Nanobody design against a bacterial tautomerase domain protein

The target is a bacterial 4-oxalocrotonate tautomerase domain-containing protein.

Target sequence: MPFIHIKSLPFEQPRDISEILQRITEDFSNVSGIDKQHITVTWDLLSAGHYAVAGEVSEFQPESAHPLLVEMLLPDFNSREAIGEYIKAVAESLSRHAQIPINNLFVNCHLARSGQVFDAGEMVHW

Starting nanobody, numbered sequentially along its chain: QVQLVETGGGLVQPGGSLRLSCTASGFTFSIAVMTWYRQAPGKQRELVAVISGDDSNTNYTDSVRGRFTISRDNTKNMVYLQMNSLKPEDTAVYYCNVFGNNSWGQGTQVTVSS

Backbone model:
Amino acid sequence: MPFIHIKSLPFEQPRDISEILQRITEDFSNVSGIDKQHITVTWDLLSAGHYAVAGEVSEFQPESAHPLLVEMLLPDFNSREAIGEYIKAVAESLSRHAQIPINNLFVNCHLARSGQVFDAGEMVHW
Amino acid sequence: QVQLVETGGGLVQPGGSLRLSCTASGFTFSIAVMTWYRQAPGKQRELVAVISGDDSNTNYTDSVRGRFTISRDNTKNMVYLQMNSLKPEDTAVYYCNVFGNNSWGQGTQVTVSS
Repeated sequence: MPFIHIKSLPFEQPRDISEILQRITEDFSNVSGIDKQHITVTWDLLSAGHYAVAGEVSEFQPESAHPLLVEMLLPDFNSREAIGEYIKAVAESLSRHAQIPINNLFVNCHLARSGQVFDAGEMVHW
Repeated sequence: QVQLVETGGGLVQPGGSLRLSCTASGFTFSIAVMTWYRQAPGKQRELVAVISGDDSNTNYTDSVRGRFTISRDNTKNMVYLQMNSLKPEDTAVYYCNVFGNNSWGQGTQVTVSS
């Protein structure tokens, strides 16, 4: 952990999603000091038309009105300030590498409690 | 790259005190969760203490609770471990780290013997 999950519609002008995931991992590791092997980033492409905002659907990922949806999971021992900086780091990295306007991202962070994570064959505590 | 330098270890008698220091760089120190670990000969490395970036939250392994205090100075990128009422079982190499980082410094040896 951390875990970073991205959802978007398909891009009319394709993105190299694999490269973007690698760059986000590197950027997050550099900011946080967390080893890359503990950072998980996934990207789920929604089917065309399977994303509505205010009842409006779109076939392709627009530059506005349908933000990319990002959910993060971090340990609950992180301060409120640290969580905010990690959210910004992900948003800035995603915007830069995916060429998405920063104002068309939605990033939310969930906190995992100590002893409520199973990873690499063990219960994780902090 | 995360860089960690531990200092302040030494030989002390039981009941004595030591203060360990850690200089950290290569990441955003002021928000990082910082830790102390220790490793006794022939044993696995174990978590000793943890401190949040704003120092508002600390936690300790049970065997040191009430005797050890973790603290930090975000203006100097330093983490400290004040060790009081030392016991022979506290003998180990002590390491600081960023929570979630697997690269270790050389550590600092603490030896408690009569």

All structures and binding outcomes here are computed predictions, not measurements.

The first mutant, p.Gly100Asp+p.Asn102Lys, is predicted to bind about as well as the starting design, which remains our reference. Both edits lie in CDR3. Gly100 makes a backbone-to-backbone hydrogen bond with target Asp35, whereas Asp100 bonds to the backbone of target Met1. Asn102 bonds to and rests against target His38, and Lys102 keeps that partner, bonding through its backbone. Binder Phe27 and Asn101 also gain contacts along target residues 32 to 34, so gains and losses may roughly cancel.

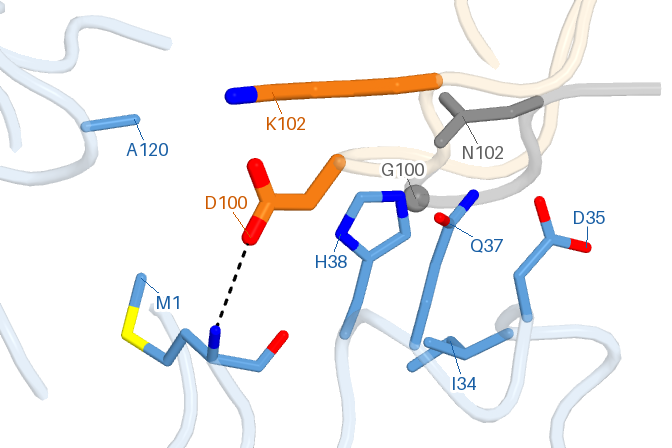
Edits p.Gly100Asp+p.Asn102Lys with target Met1, Asp35 and His38, showing old side chains in gray, new ones in orange and target residues in blue. These views use one predicted model apiece and draw its polar contacts as dashes; a bond that most other predictions lack is treated as absent in the text.

The binder bearing p.Asp54Glu is predicted to underperform the reference by a wide margin. Asp54, in CDR2, lies against target Ser79, but with glutamate the binder cannot be placed confidently. The charge is unchanged, so the extra methylene is the likely problem, perhaps because it brings the carboxylate nearer target Glu81.

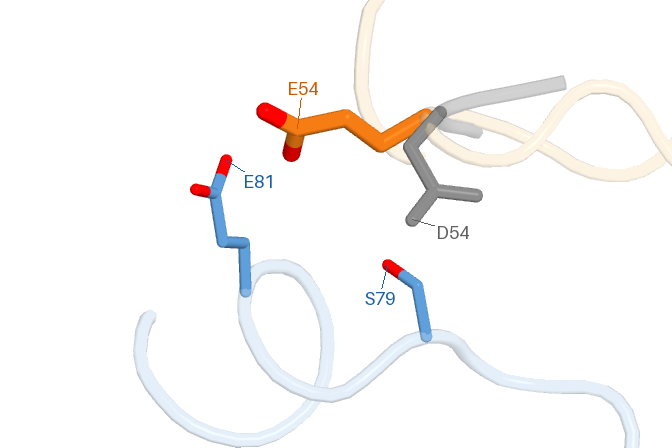
Edit p.Asp54Glu with target Ser79 and Glu81.

The pair p.Ser52Gly+p.Thr58Ser is predicted to be unfavorable for binding. In CDR2, Ser52 sits against target Phe77, which Thr58 only grazes, and the mutant has no reliable bound structure. Both edits remove side-chain atoms, and glycine adds flexibility, so the surface meeting Phe77 may be less well formed.

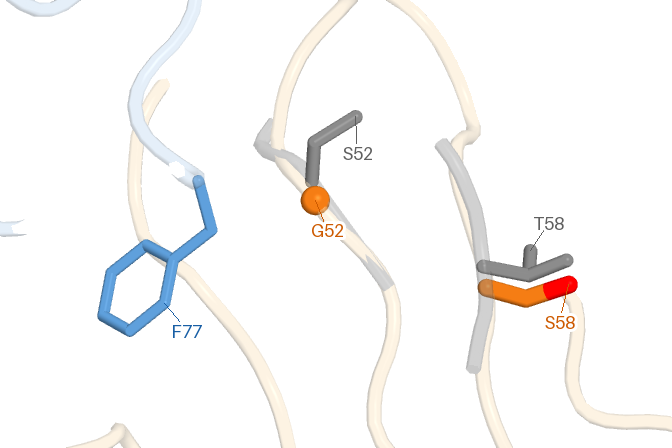
Edits p.Ser52Gly+p.Thr58Ser with target Phe77.

The p.Asn59Asp+p.Asn102His variant is predicted to bind less avidly than the reference. Asn59, in CDR2, brushes target Phe77 and Trp126, while Asn102 bonds to target His38. One edit puts a charge near aromatic rings and the other replaces an amide with a bulkier ring. No dependable complex emerges, and we cannot separate their effects.

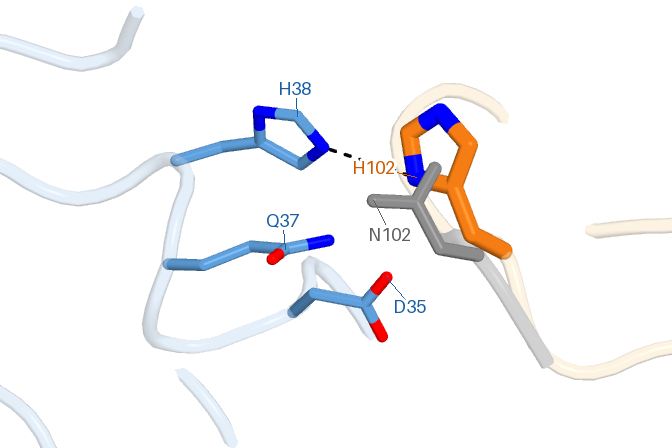
Edit p.Asn102His with target Asp35, Gln37 and His38.

The binder bearing p.Ala32Val+p.Ile51Arg is expected to fall far short of the reference, and its placement is uncertain. Ala32, in CDR1, makes only slight contact with target Ser32 and Tyr86, as does Ile51, in CDR2, with target Phe77. Such marginal contacts explain little. Position 51 usually faces into a nanobody's fold, however, where a charged arginine could be disruptive.

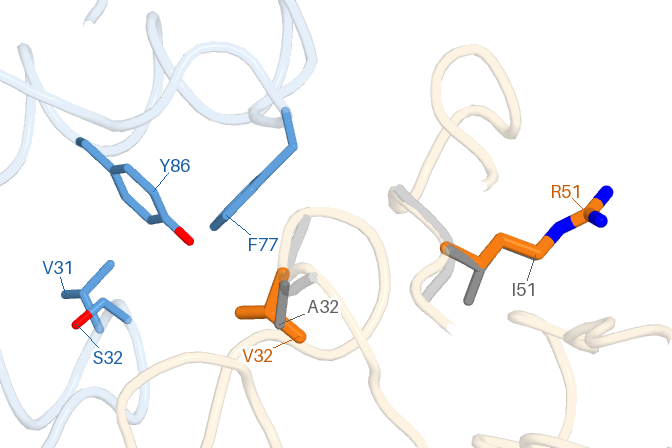
Edits p.Ala32Val+p.Ile51Arg with target Ser32, Phe77 and Tyr86.

The combination p.Phe27Trp+p.Val50Asn is predicted to be strongly unfavorable. Phe27, in CDR1, rests on target Gly33, and Val50, in CDR2, on target Phe77. The mutant yields no trustworthy complex. Tryptophan may be too large for the first site, or asparagine too polar to replace valine against an aromatic ring.

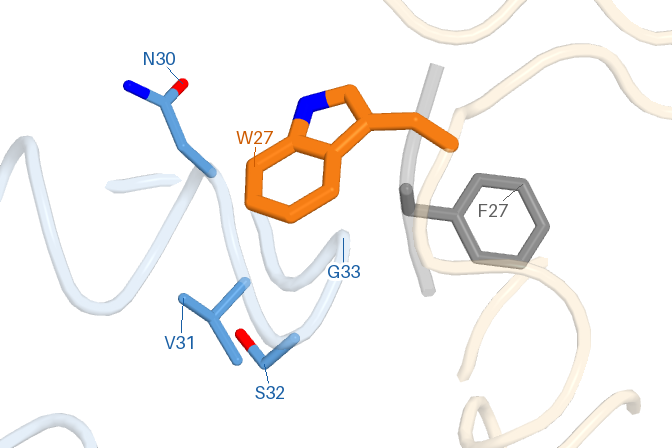
Edit p.Phe27Trp with target Val31, Ser32 and Gly33.

The p.Ile51Asn+p.Asn59Phe variant is expected to bind much less avidly than the reference, and it too lacks a well-defined position on the target. Both original residues skim target Phe77, with Asn59 also near target Trp126. Phenylalanine might seem suited to those rings, but it comes with a second polar replacement of Ile51, which could unsettle CDR2. Either edit may be responsible.

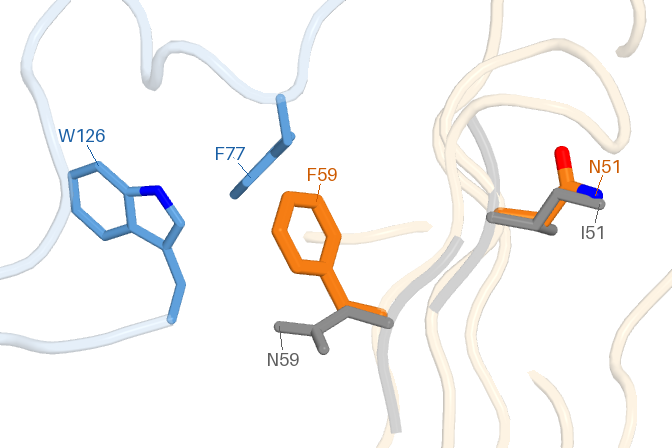
Edits p.Ile51Asn+p.Asn59Phe with target Phe77 and Trp126.

The binder bearing p.Val33Ile is predicted to outperform the reference by a wide margin. In CDR1, Val33 presses against target Phe77 and Asn78, and Ile33 keeps both partners. Isoleucine retains valine's branched shape and adds one carbon, so it probably fills the space more completely. The gain comes even though binder Ile31 loses touch with target Glu81. This mutant becomes the reference.

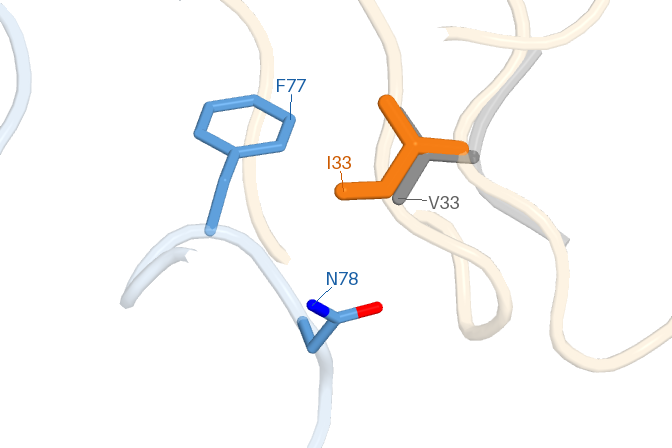
Edit p.Val33Ile with target Phe77 and Asn78.

The edit p.Phe99Met is predicted to be unfavorable, and we keep phenylalanine. Phe99, in CDR3, lies against target Val124 and Trp126, whereas Met99 retains only Trp126. Both residues are hydrophobic, but a broad, rigid ring seems to cover this end of the target chain better than a flexible side chain does.

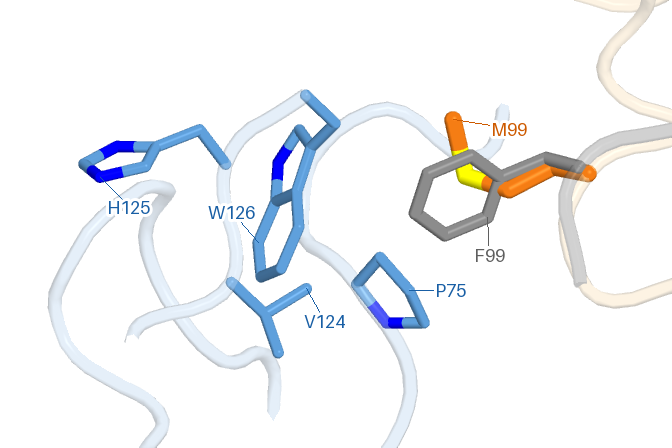
Edit p.Phe99Met with target Val124 and Trp126.

The p.Asn59Gly+p.Asn101Asp variant is predicted to bind far less avidly than the reference. In the current reference, Asn59 forms a hydrogen bond to the backbone of target Trp126, and Asn101, in CDR3, lightly touches target Gly33 and Asp35. Glycine has no side chain to offer that bond, and Asp101 could be repelled by target Asp35. Both explanations are tentative, since the mutant cannot be positioned reliably.

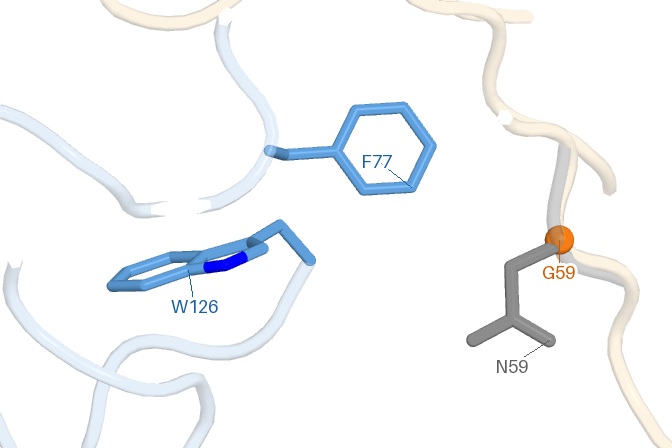
Edit p.Asn59Gly with target Phe77 and Trp126, the variant being superimposed on the earlier design's pose.

The binder bearing p.Asn57Ile is expected to do much worse than the reference. Asn57, in CDR2, contacts target Phe77, and so does Ile57, so the contacts do not explain the drop. A branched, nonpolar residue may suit this loop position poorly. Notice that being next to an aromatic ring does not guarantee a benefit from added hydrophobicity.

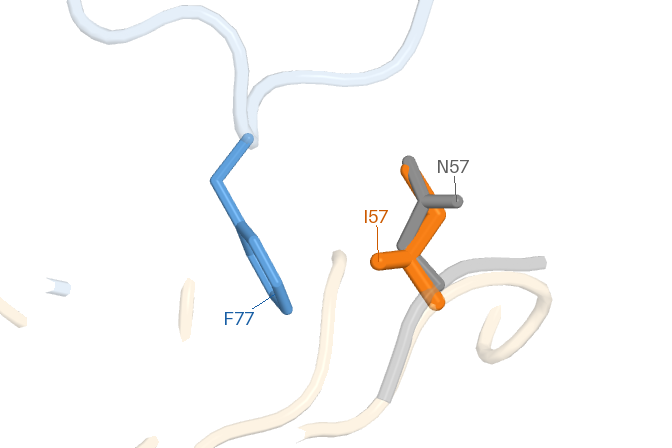
Edit p.Asn57Ile with target Phe77.

The pair p.Ser52Asn+p.Asn102Gly is predicted to be roughly neutral, leaving the reference unchanged. Asn52 keeps serine's contact with target Phe77 and adds a hydrogen bond to that residue's backbone. Gly102 gives up asparagine's bond to target His38 and makes a backbone bond to target Asp35. A gain may be offsetting a loss, or both edits may matter little.

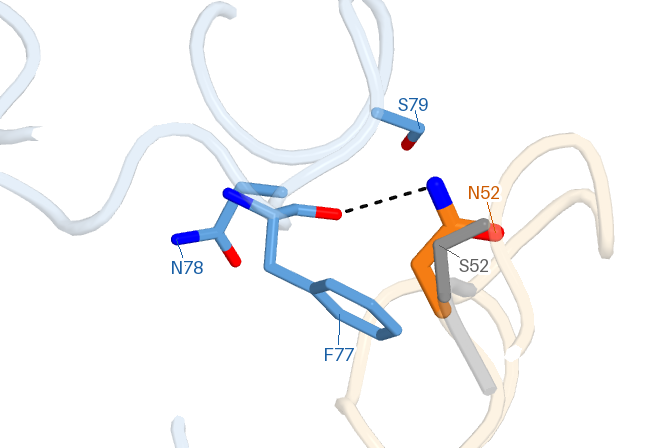
Edit p.Ser52Asn with target Phe77, Asn78 and Ser79.

The p.Asn57Arg+p.Asn102Asp variant is predicted to bind more avidly than the reference. Arg57 still lies against target Phe77, and its long side chain, with a polar tip that isoleucine lacks, reaches the backbone of target Asp76 to form a hydrogen bond. Where Asn102 bonds to target His38, Asp102 bonds to both Gln37 and His38 and nestles against the latter. Binder Phe27 also gains contact with target Ser32. Together these additions appear to outweigh the like charges of Asp102 and nearby target Asp35. Both edits pass into the new reference.

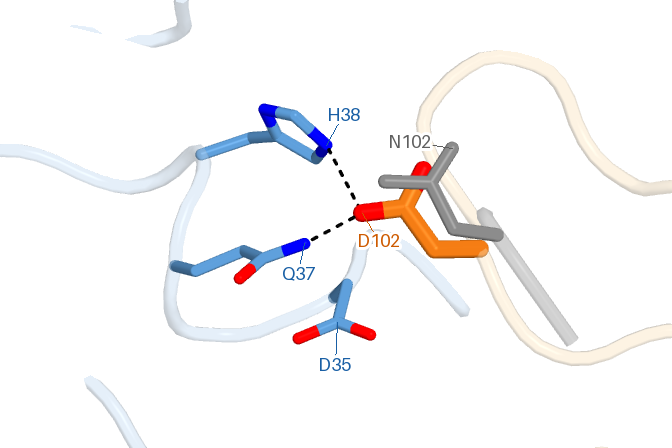
Edit p.Asn102Asp with target Asp35, Gln37 and His38.

The binder bearing p.Phe99Leu+p.Asp102Asn is predicted to underperform the reference. Leu99 only brushes target Trp126 and Ile34, losing the close fit of Phe99 on Trp126. Asn102 removes the like-charge pairing with target Asp35 and keeps His38, but drops the bond to Gln37. Binder Phe27 also loses target Ser32, and binder Asn59 its bond to Trp126. The result agrees with a preference for a ring at 99, although either edit could contribute.

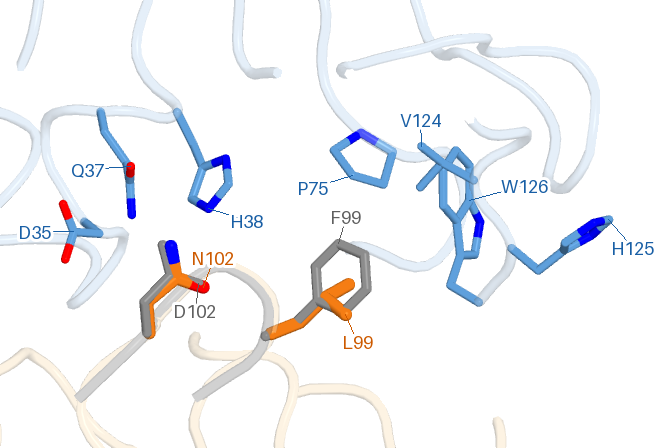
Edits p.Phe99Leu+p.Asp102Asn with target Gln37, His38 and Trp126.

The combination p.Val50Met+p.Ser52Asn is predicted to be favorable. Val50 contacts only target Phe77, while the longer Met50 spans Phe77 and Trp126. Asn52 again adds a bond to the Phe77 backbone while preserving serine's contact. Its earlier appearance in a neutral pair hints that methionine matters here, but neither edit is tested alone. We carry both into the new reference.

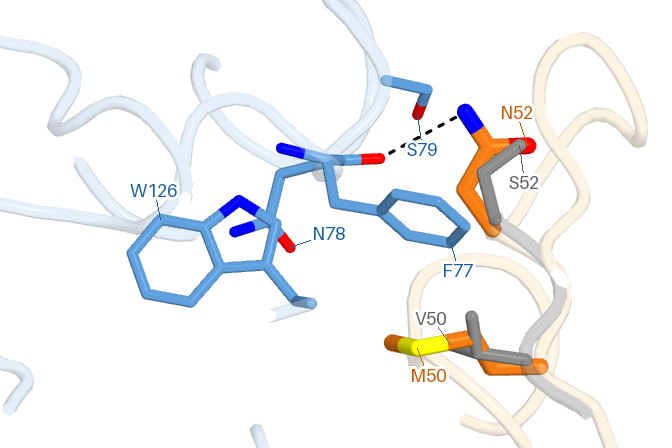
Edits p.Val50Met+p.Ser52Asn with target Phe77 and Trp126.

The p.Ala32Ile+p.Asp54Tyr variant is predicted to bind much less avidly than the reference. Ile32 presses on target Ser32, which alanine only grazes, and Tyr54 meets target Glu81 and Ala82 in place of aspartate's partner Ser79. The backbone of binder Gly53 gains a bond to Ser79. However, binder Thr28 loses its packing against target Val31, and binder Arg57 its bond to target Asp76. The added bulk may create local contacts while displacing more useful ones.

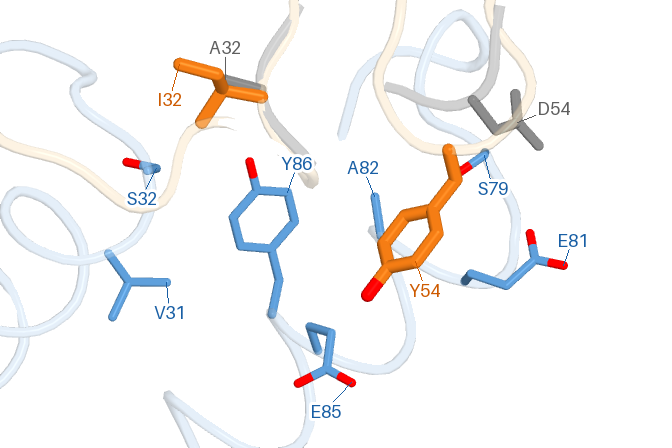
Edits p.Ala32Ile+p.Asp54Tyr with target Ser32, Ser79, Glu81 and Ala82.

The binder bearing p.Ala32Leu+p.Ile33Val is expected to underperform the reference. Like alanine, Leu32 makes only light contacts, now with target Val31 and Ser32. Val33 keeps target Phe77 but loses Asn78. Binder Ile31 and Asn101 gain contacts with target Glu81 and Gly33, respectively, but binder Val2 leaves Gly33 and Thr28 loses its hydrogen bonds to target Val31. Undoing the beneficial isoleucine probably contributes, and leucine may also shift CDR1.

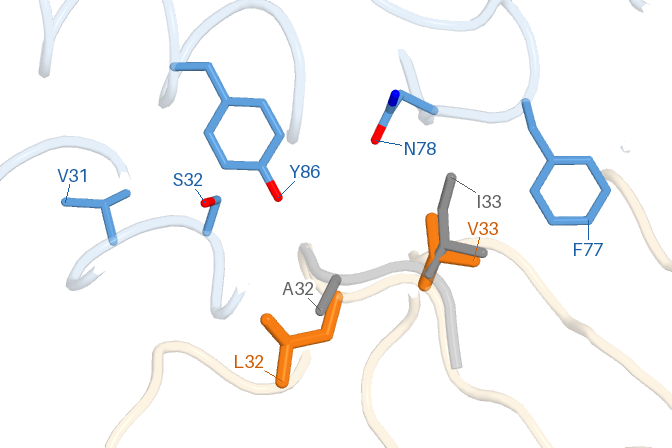
Edits p.Ala32Leu+p.Ile33Val with target Val31, Ser32, Phe77 and Asn78.

The best design overall is therefore p.Val33Ile+p.Val50Met+p.Ser52Asn+p.Asn57Arg+p.Asn102Asp. It is predicted to bind far better than the starting nanobody, with a confidently modelled interface in which Arg57 also forms a salt bridge with target Asp76.

Final sequence: QVQLVETGGGLVQPGGSLRLSCTASGFTFSIAIMTWYRQAPGKQRELVAMINGDDSRTNYTDSVRGRFTISRDNTKNMVYLQMNSLKPEDTAVYYCNVFGNDSWGQGTQVTVSS

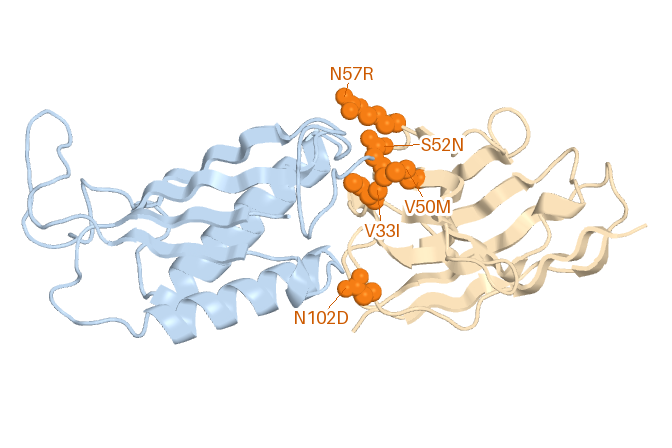
The whole final complex, with the target in pale blue, the binder in pale orange and side chains that differ from the start as orange spheres.

The predictions favor a binder that surrounds target Phe77 and covers Trp126. The clearest gain comes from isoleucine at binder position 33, against Phe77 and Asn78. Methionine at 50 spans both aromatic rings, and phenylalanine at 99 suits Trp126 better than the nonaromatic residues tried. Around these, the favored design uses polar side chains: Asn52 and Asn59 for the backbones of target Phe77 and Trp126, Arg57 for target Asp76, and Asp102 for target Gln37 and His38. Along target residues 31 to 35, it retains the hydrogen bonds of binder Thr28 and Gly100 and the packing of Val2, Phe27 and Val98, while binder Ile31 rests on the helix bearing target Ala82, Glu85 and Tyr86.

The predictions argue against lengthening binder Asp54, placing isoleucine at 57, or giving up the ring at 99. With less certainty, because these edits come only in pairs, they also favor keeping Ala32 small, Ile51 and position 50 nonpolar, and Asn59 intact.